# Building a nanobody interface on phosphoribosyl-ATP pyrophosphatase

A surface that mixes charged and oily groups poses a chemical problem: a binder has to cover the nonpolar side chains without stripping water from charges it cannot pair. The site here, on phosphoribosyl-ATP pyrophosphatase from a Planctomycetales bacterium, was such a surface, made of helices and a short loop. All structures and changes in binding described below came from computer prediction, and none was measured in the laboratory.

Target sequence: MNESLQVLRRLANVIDQRYRQRPPDSYTTLLFNSGPENIVAKFSEEAAELVEAAREEKGPQGAGRAERVRDEAADVLFHLLVLLRDAQVPLDDVCQELVRREGQSGLTPPPPSDPS

Starting nanobody: QVQLVESGGGSAQPGGSLRLSCAVSGSLSRNTLLGWFRQAPGKQRELVARILADGSATNYADSVKGRFTISRDNGWNTVYLQSNSLKPEDSAVYYCNVNRDYNVLSPSGNYWGQGTQVTVSS

Computed backbone of the complex, before any changes:
């Protein structure tokens, strides 16, 4: 298992804590208090920045573009998690939808159910 | 590696105005949180005002709402606090603050200036 992928779960948990507690000095609190239209606008802005960075990879501009795409992608992931929390959609639900789609493609048989 | 330099503090009469400035050096993103805090003798440091570096959101302490305005200058990474209708209870050391910890998992993003004294005579 890739340990770096677990950071998304930790981030979603911290964002949930910020949603519930609304500490006054937190950026996330500013976003949640500003309302869903601003949260959507911030996500659109970050997505546009990522698209712009990705398009720059076609030029000869060298070593910095991969790092910019990485940084903008991290911003997109963060703001996606904020948007999901505001909409009351857990990250795990999104992941389970992707799992459901994988099973429907027929690429892999469904795993046996594990009794709990 | 963010450096903060406050200016504009000093003495004022009740009902007067002061404009505090904070020059911010270092690499900032549009999602960096800028702000002003203050601390009077014997009291805890308290938030005065916050602004997102891209200017899209602000927040004020109830005690200053309607009297103080936070703003910023895109060109020079400067944050301002326009402090109007000053009262003796506004007397404090005012600190500029930058918080780059919006991802919450970043190593550290909380930077403070040295403070500037505001004194409102009674």

Residues are numbered sequentially along each chain, without an antibody numbering scheme. Substitutions always refer to the nanobody, whose three binding loops are CDR1, CDR2 and CDR3. Each mutant was made from, and compared with, the best design so far, called the parent. The first parent had no reliably predicted position on the target.

Mutant 1. A57S, in CDR2, was computed to be neutral. Serine added a small hydroxyl group, but the nanobody remained without a settled pose, and the parent was kept.

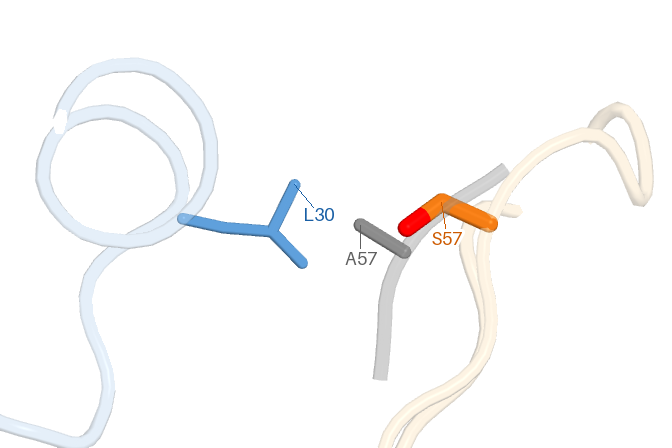
A57S near target Leu30, with the old side chain gray, the new one orange and target residues blue. Only one of the repeated predictions is pictured each time, with dashes for its possible hydrogen bonds; only those that persist from model to model count as bonds in the text.

Mutant 2. Y102Q, in CDR3, also made no appreciable computed difference. An amide replaced the aromatic ring, but with neither version docked convincingly, this said little about what the position needed.

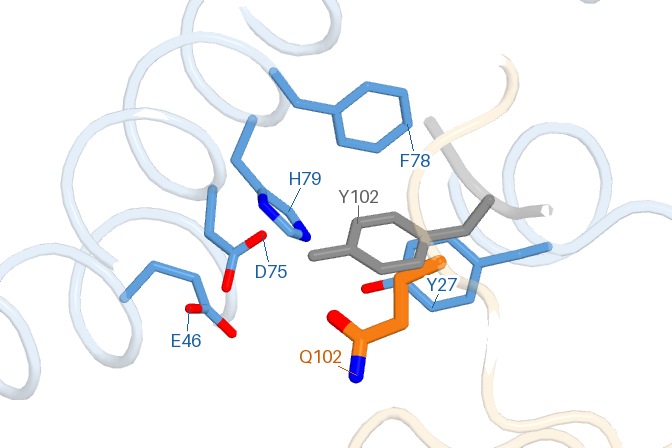
Y102Q with target Tyr27, Glu46, Asp75, Phe78 and His79.

Mutant 3. N31R/L52H/A57G/Y102R, spanning all three loops, was computed to be unfavorable. It added two positive charges and removed nonpolar surface. No dependable pose emerged, so contacts could not explain the decline.

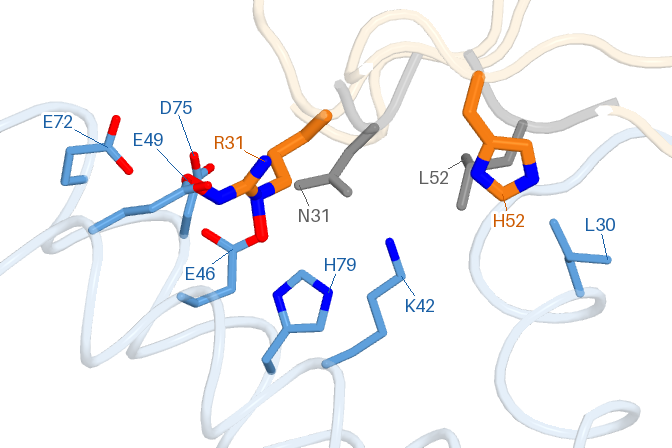
N31R and L52H with target residues including Leu30, Lys42, Glu46 and Asp75.

Mutant 4. For L33K, in CDR1, the computed effect was unfavorable. A charge may have been unwelcome in place of the oily leucine, although the uncertain pose left this a conjecture.

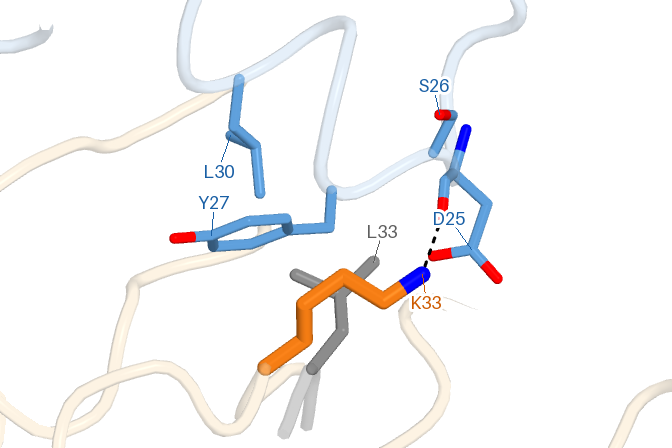
L33K beside target Asp25, Ser26, Tyr27 and Leu30.

Mutant 5. R30N/N59Q/Y102N/L105S was computed to be unfavorable. It traded a charge, a ring and a leucine for small polar groups and lengthened an amide in CDR2. The placement stayed unresolved, and no single substitution could be blamed.

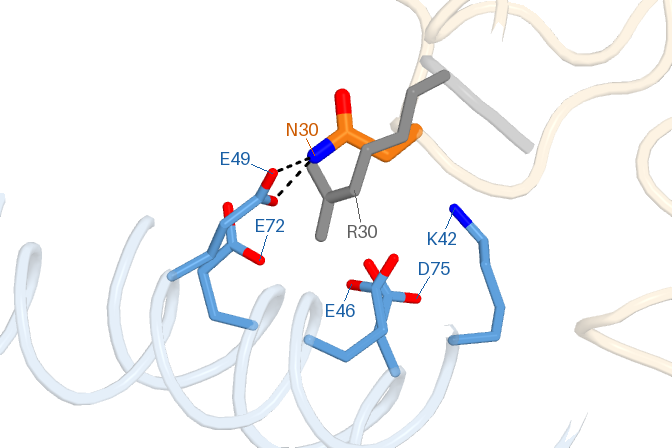
R30N with target Lys42, Glu46, Glu49, Glu72 and Asp75.

Mutant 6. Y102T came out neutral in the calculation. Like glutamine, the small, branched threonine did nothing to settle the nanobody on the target.

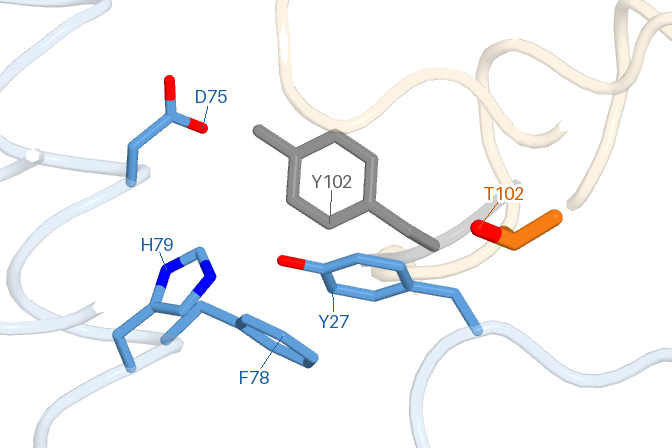
Y102T with target Tyr27, Asp75, Phe78 and His79.

Mutant 7. The CDR1 charge reversal R30D was computed to be unfavorable. Repulsion from the target's many acidic residues was a plausible cause, but there was no trustworthy pose to support it. The starting design remained the parent.

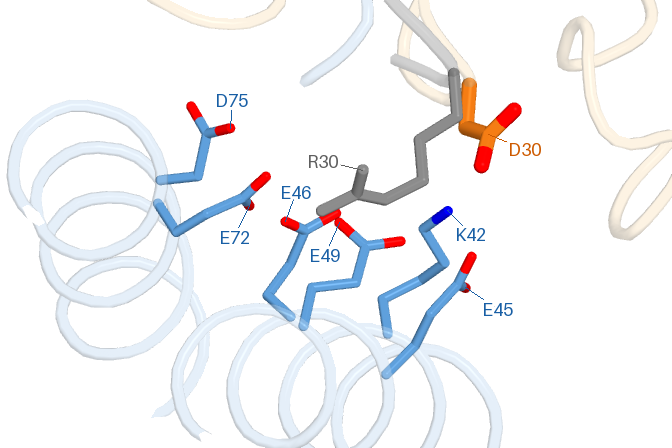
R30D with target residues including Glu45, Glu46, Glu49 and Asp75.

Mutant 8. L33M was computed to be favorable, and the mutant became the parent. Where the leucine version had no definite pose, Met33 rested against target Ser26, Tyr27 and Leu30. Methionine is nonpolar like leucine, but unbranched and more flexible, which probably let it fit this surface. Lysine is flexible too, and its charge may explain why it had fared worse here.

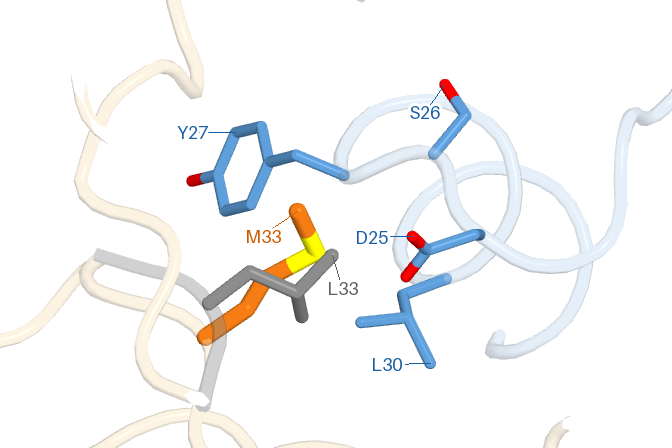
L33M beside target Asp25, Ser26, Tyr27 and Leu30.

Mutant 9. A57I/N59E/V104P/S108P proved favorable in the calculation, and all four substitutions were carried forward. In CDR2, Ala57 had only grazed target Leu30, Ser34 and Asn38, whereas Ile57 packed against the first two. Glu59 also pressed against target Leu30, which Asn59 had merely brushed. In CDR3, Val104 had lain against target Val14 and Arg18, while Pro104 met a wholly nonpolar group: Leu11, Val14 and Phe78. Position 108 made no lasting contact before or after, and nanobody Arg30 gained a salt bridge to target Asp75. Fuller nonpolar packing, perhaps with a CDR3 stiffened by proline, could explain the gain, but no substitution was tested alone.

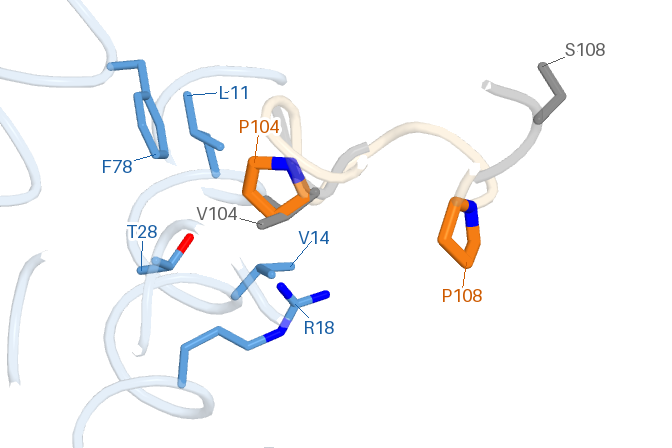
V104P and S108P with target Leu11, Val14, Arg18, Thr28 and Phe78.

Mutant 10. Y102R was computed to be neutral and was not kept. Arg102 packed on target Tyr27, as the tyrosine had, and added a salt bridge to Asp75, while nanobody Ile57 reached target Asn38 and Lys42. However, nanobody Arg30 lost its own bridge to Asp75, Asn31 its hydrogen bond to target Tyr27, and Arg50 its bridge to target Asp25. Gains and losses apparently cancelled.

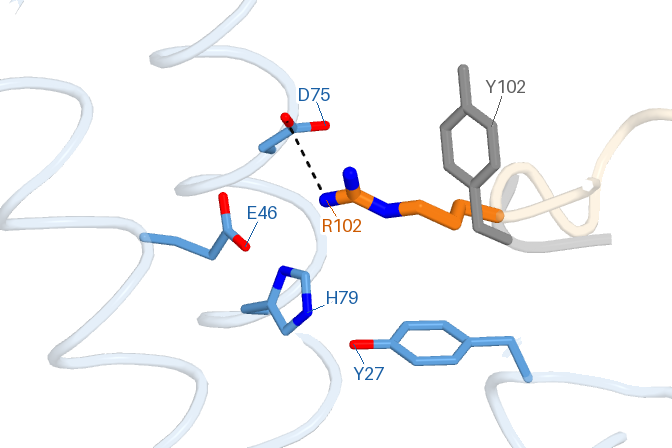
Y102R with target Tyr27, Glu46, Asp75 and His79.

Mutant 11. The combination R50M/D101K/P104M/N110R was computed to be unfavorable. In CDR2, Arg50 had hydrogen-bonded to the backbone of target Pro24, paired with Asp25 and packed on Leu30; Met50 only leaned on Asp25. In CDR3, Lys101 lost the backbone-to-backbone hydrogen bond that Asp101 had made with target Tyr27. Met104 touched more of the target than proline had, and Arg110 formed a new bridge to target Asp25. Nanobody Arg30 exchanged target Glu72 and Asp75 for Glu45. The new contacts evidently did not compensate, perhaps because hydrogen bonds to the target backbone had helped position the loops.

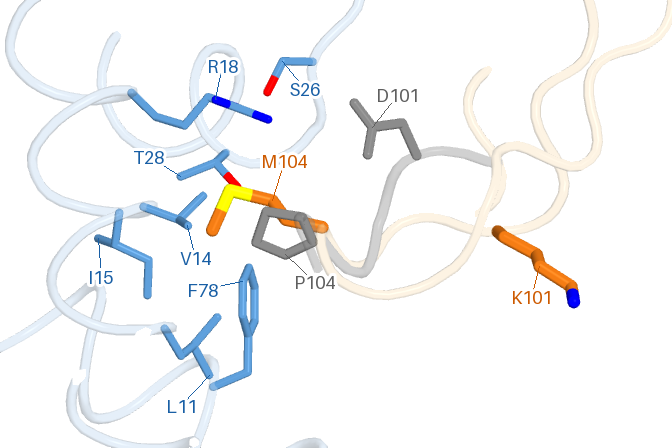
P104M and D101K with target residues including Leu11, Val14, Ile15, Arg18 and Phe78.

Mutant 12. With R100N, in CDR3, the computed result was essentially unchanged, so the parent stayed. Neither side chain held a steady contact with the target. The bridge from nanobody Arg50 to target Asp25 disappeared, suggesting that it contributed little.

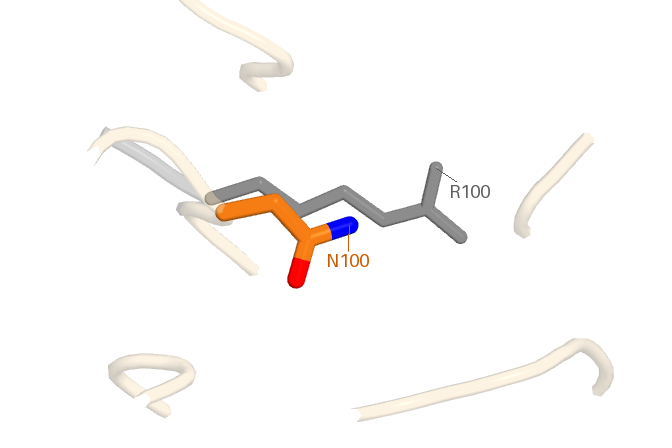
R100N, with no target residue close enough to be drawn.

Mutant 13. R50W was computed to be favorable and gave the next parent. Trp50 kept the hydrogen bond to the backbone of target Pro24 and packed against Asp25, giving up arginine's salt bridge and its contact with Leu30. Nanobody Leu47, in the framework, now met target Pro24, and Ile57 reached Asn38. Nanobody Arg30 shifted from target Glu72 and Asp75 to Glu45, and Asn31 lost its hydrogen bond to target Tyr27. Tryptophan probably suited the target loop because it combines a broad, rigid face with a hydrogen-bond donor, both of which methionine lacks.

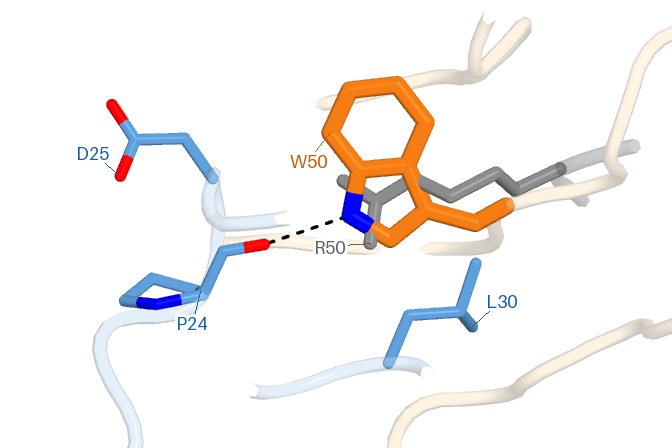
R50W with target Pro24, Asp25 and Leu30.

Mutant 14. W50E/L52V/P104T/L105F was computed to be strongly unfavorable. Glu50 lost both of tryptophan's contacts with the target loop and may have been repelled by Asp25. The shorter Val52 kept target Tyr27 but no longer reached Leu30. Thr104 only skimmed the helix where proline had packed, although Phe105 added target Val7 to leucine's contacts with Arg10 and Leu11. Nanobody Arg30 returned to target Glu72 and Asp75, while Ser56 lost its hydrogen bond to target Lys42. Weaker packing at several places likely outweighed the gains.

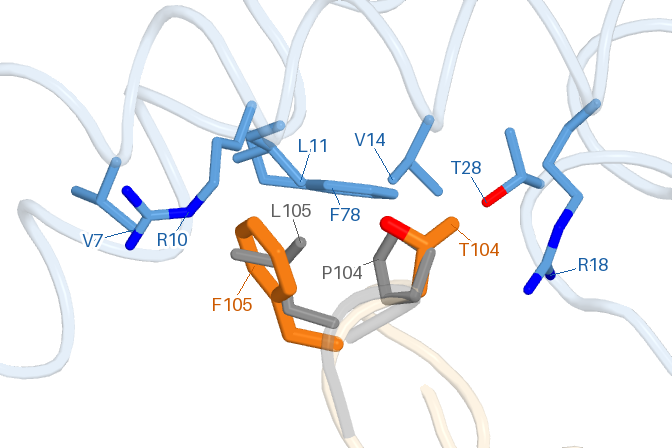
L105F and P104T with target residues including Val7, Arg10, Leu11, Val14 and Phe78.

Mutant 15. For R30K/M33Y/I57N/N110R, the computed outcome was highly unfavorable, and no reliable pose survived. In the parent, Arg30 had bridged to target Glu45 and Glu46, Met33 and Ile57 had both packed on target Leu30, and Asn110 had hydrogen-bonded to target Asp25. A bulky ring at 33 and a polar amide at 57 may have spoiled the packing, but the four effects could not be separated.

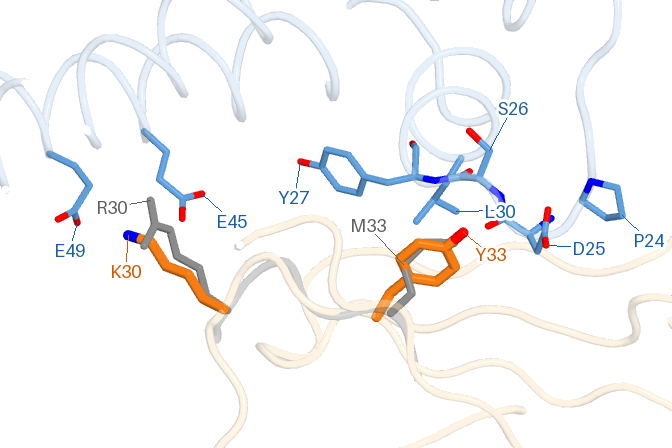
R30K and M33Y laid onto the parent's pose, with target residues including Tyr27, Leu30, Glu45 and Glu49.

Mutant 16. N31F, in CDR1, was computed to be very unfavorable. Asn31 had packed on target Tyr27 and hydrogen-bonded to Lys42 and Glu46. Phe31 touched Tyr27, Glu46, Asp75 and His79 but could make neither bond. Nanobody Arg30 moved from target Glu45 to Glu72 and Asp75, and Leu47 left target Pro24. The ring probably covered charged groups without replacing their polar partners, so touching more residues brought no benefit.

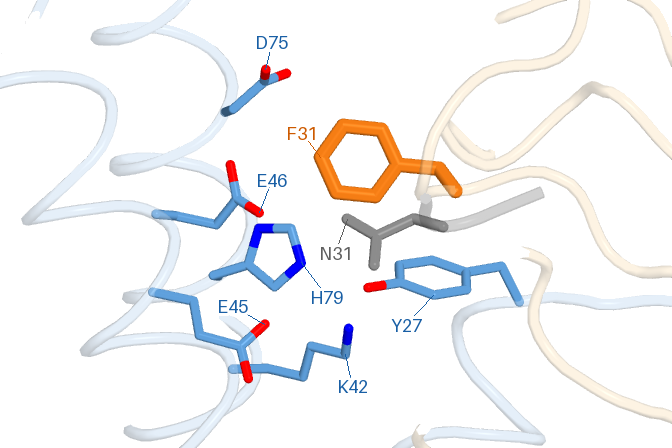
N31F with target Tyr27, Lys42, Glu45, Glu46, Asp75 and His79.

The best design overall was mutant 13, carrying L33M/R50W/A57I/N59E/V104P/S108P. It was computed to be far more favorable than the start, although its interface was predicted with only moderate confidence.

Final nanobody: QVQLVESGGGSAQPGGSLRLSCAVSGSLSRNTMLGWFRQAPGKQRELVAWILADGSITEYADSVKGRFTISRDNGWNTVYLQSNSLKPEDSAVYYCNVNRDYNPLSPPGNYWGQGTQVTVSS

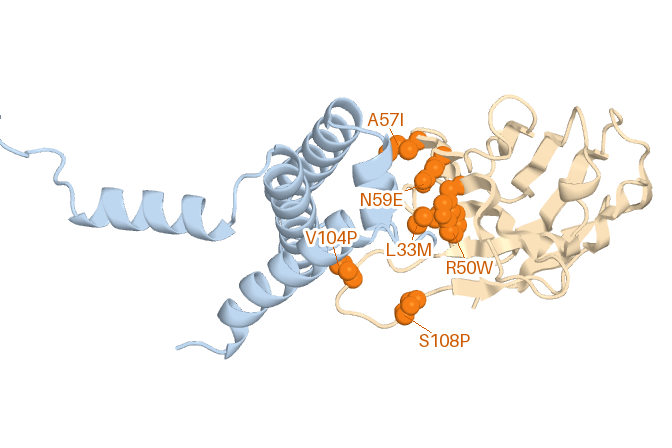
The final complex, with the target pale blue, the nanobody pale orange and side chains that differ from the start as orange spheres.

The predictions favored nonpolar packing around target Tyr27 and Leu30, supplied by a flexible Met33 together with Leu52 and Ile57. Against target Pro24 and Asp25, they favored a broad ring with a hydrogen-bond donor at nanobody position 50. Nanobody Pro104 and Leu105 covered the patch around target Leu11, Val14 and Phe78. Support was clearest for Met33 and Trp50, each introduced alone, whereas position 102 tolerated several side chains.

At the charged part of the site, the predictions favored a small hydrogen-bonding residue at nanobody position 31, facing target Lys42 and Glu46, and a positive Arg30 near the target's acids. They argued against phenylalanine at 31, a negative charge at 30, lysine at 33 and, less certainly, smaller or more polar replacements for the packing residues. Individual salt bridges came and went without tracking the outcome, so they were a poor reason to give up close packing or well-placed hydrogen bonds.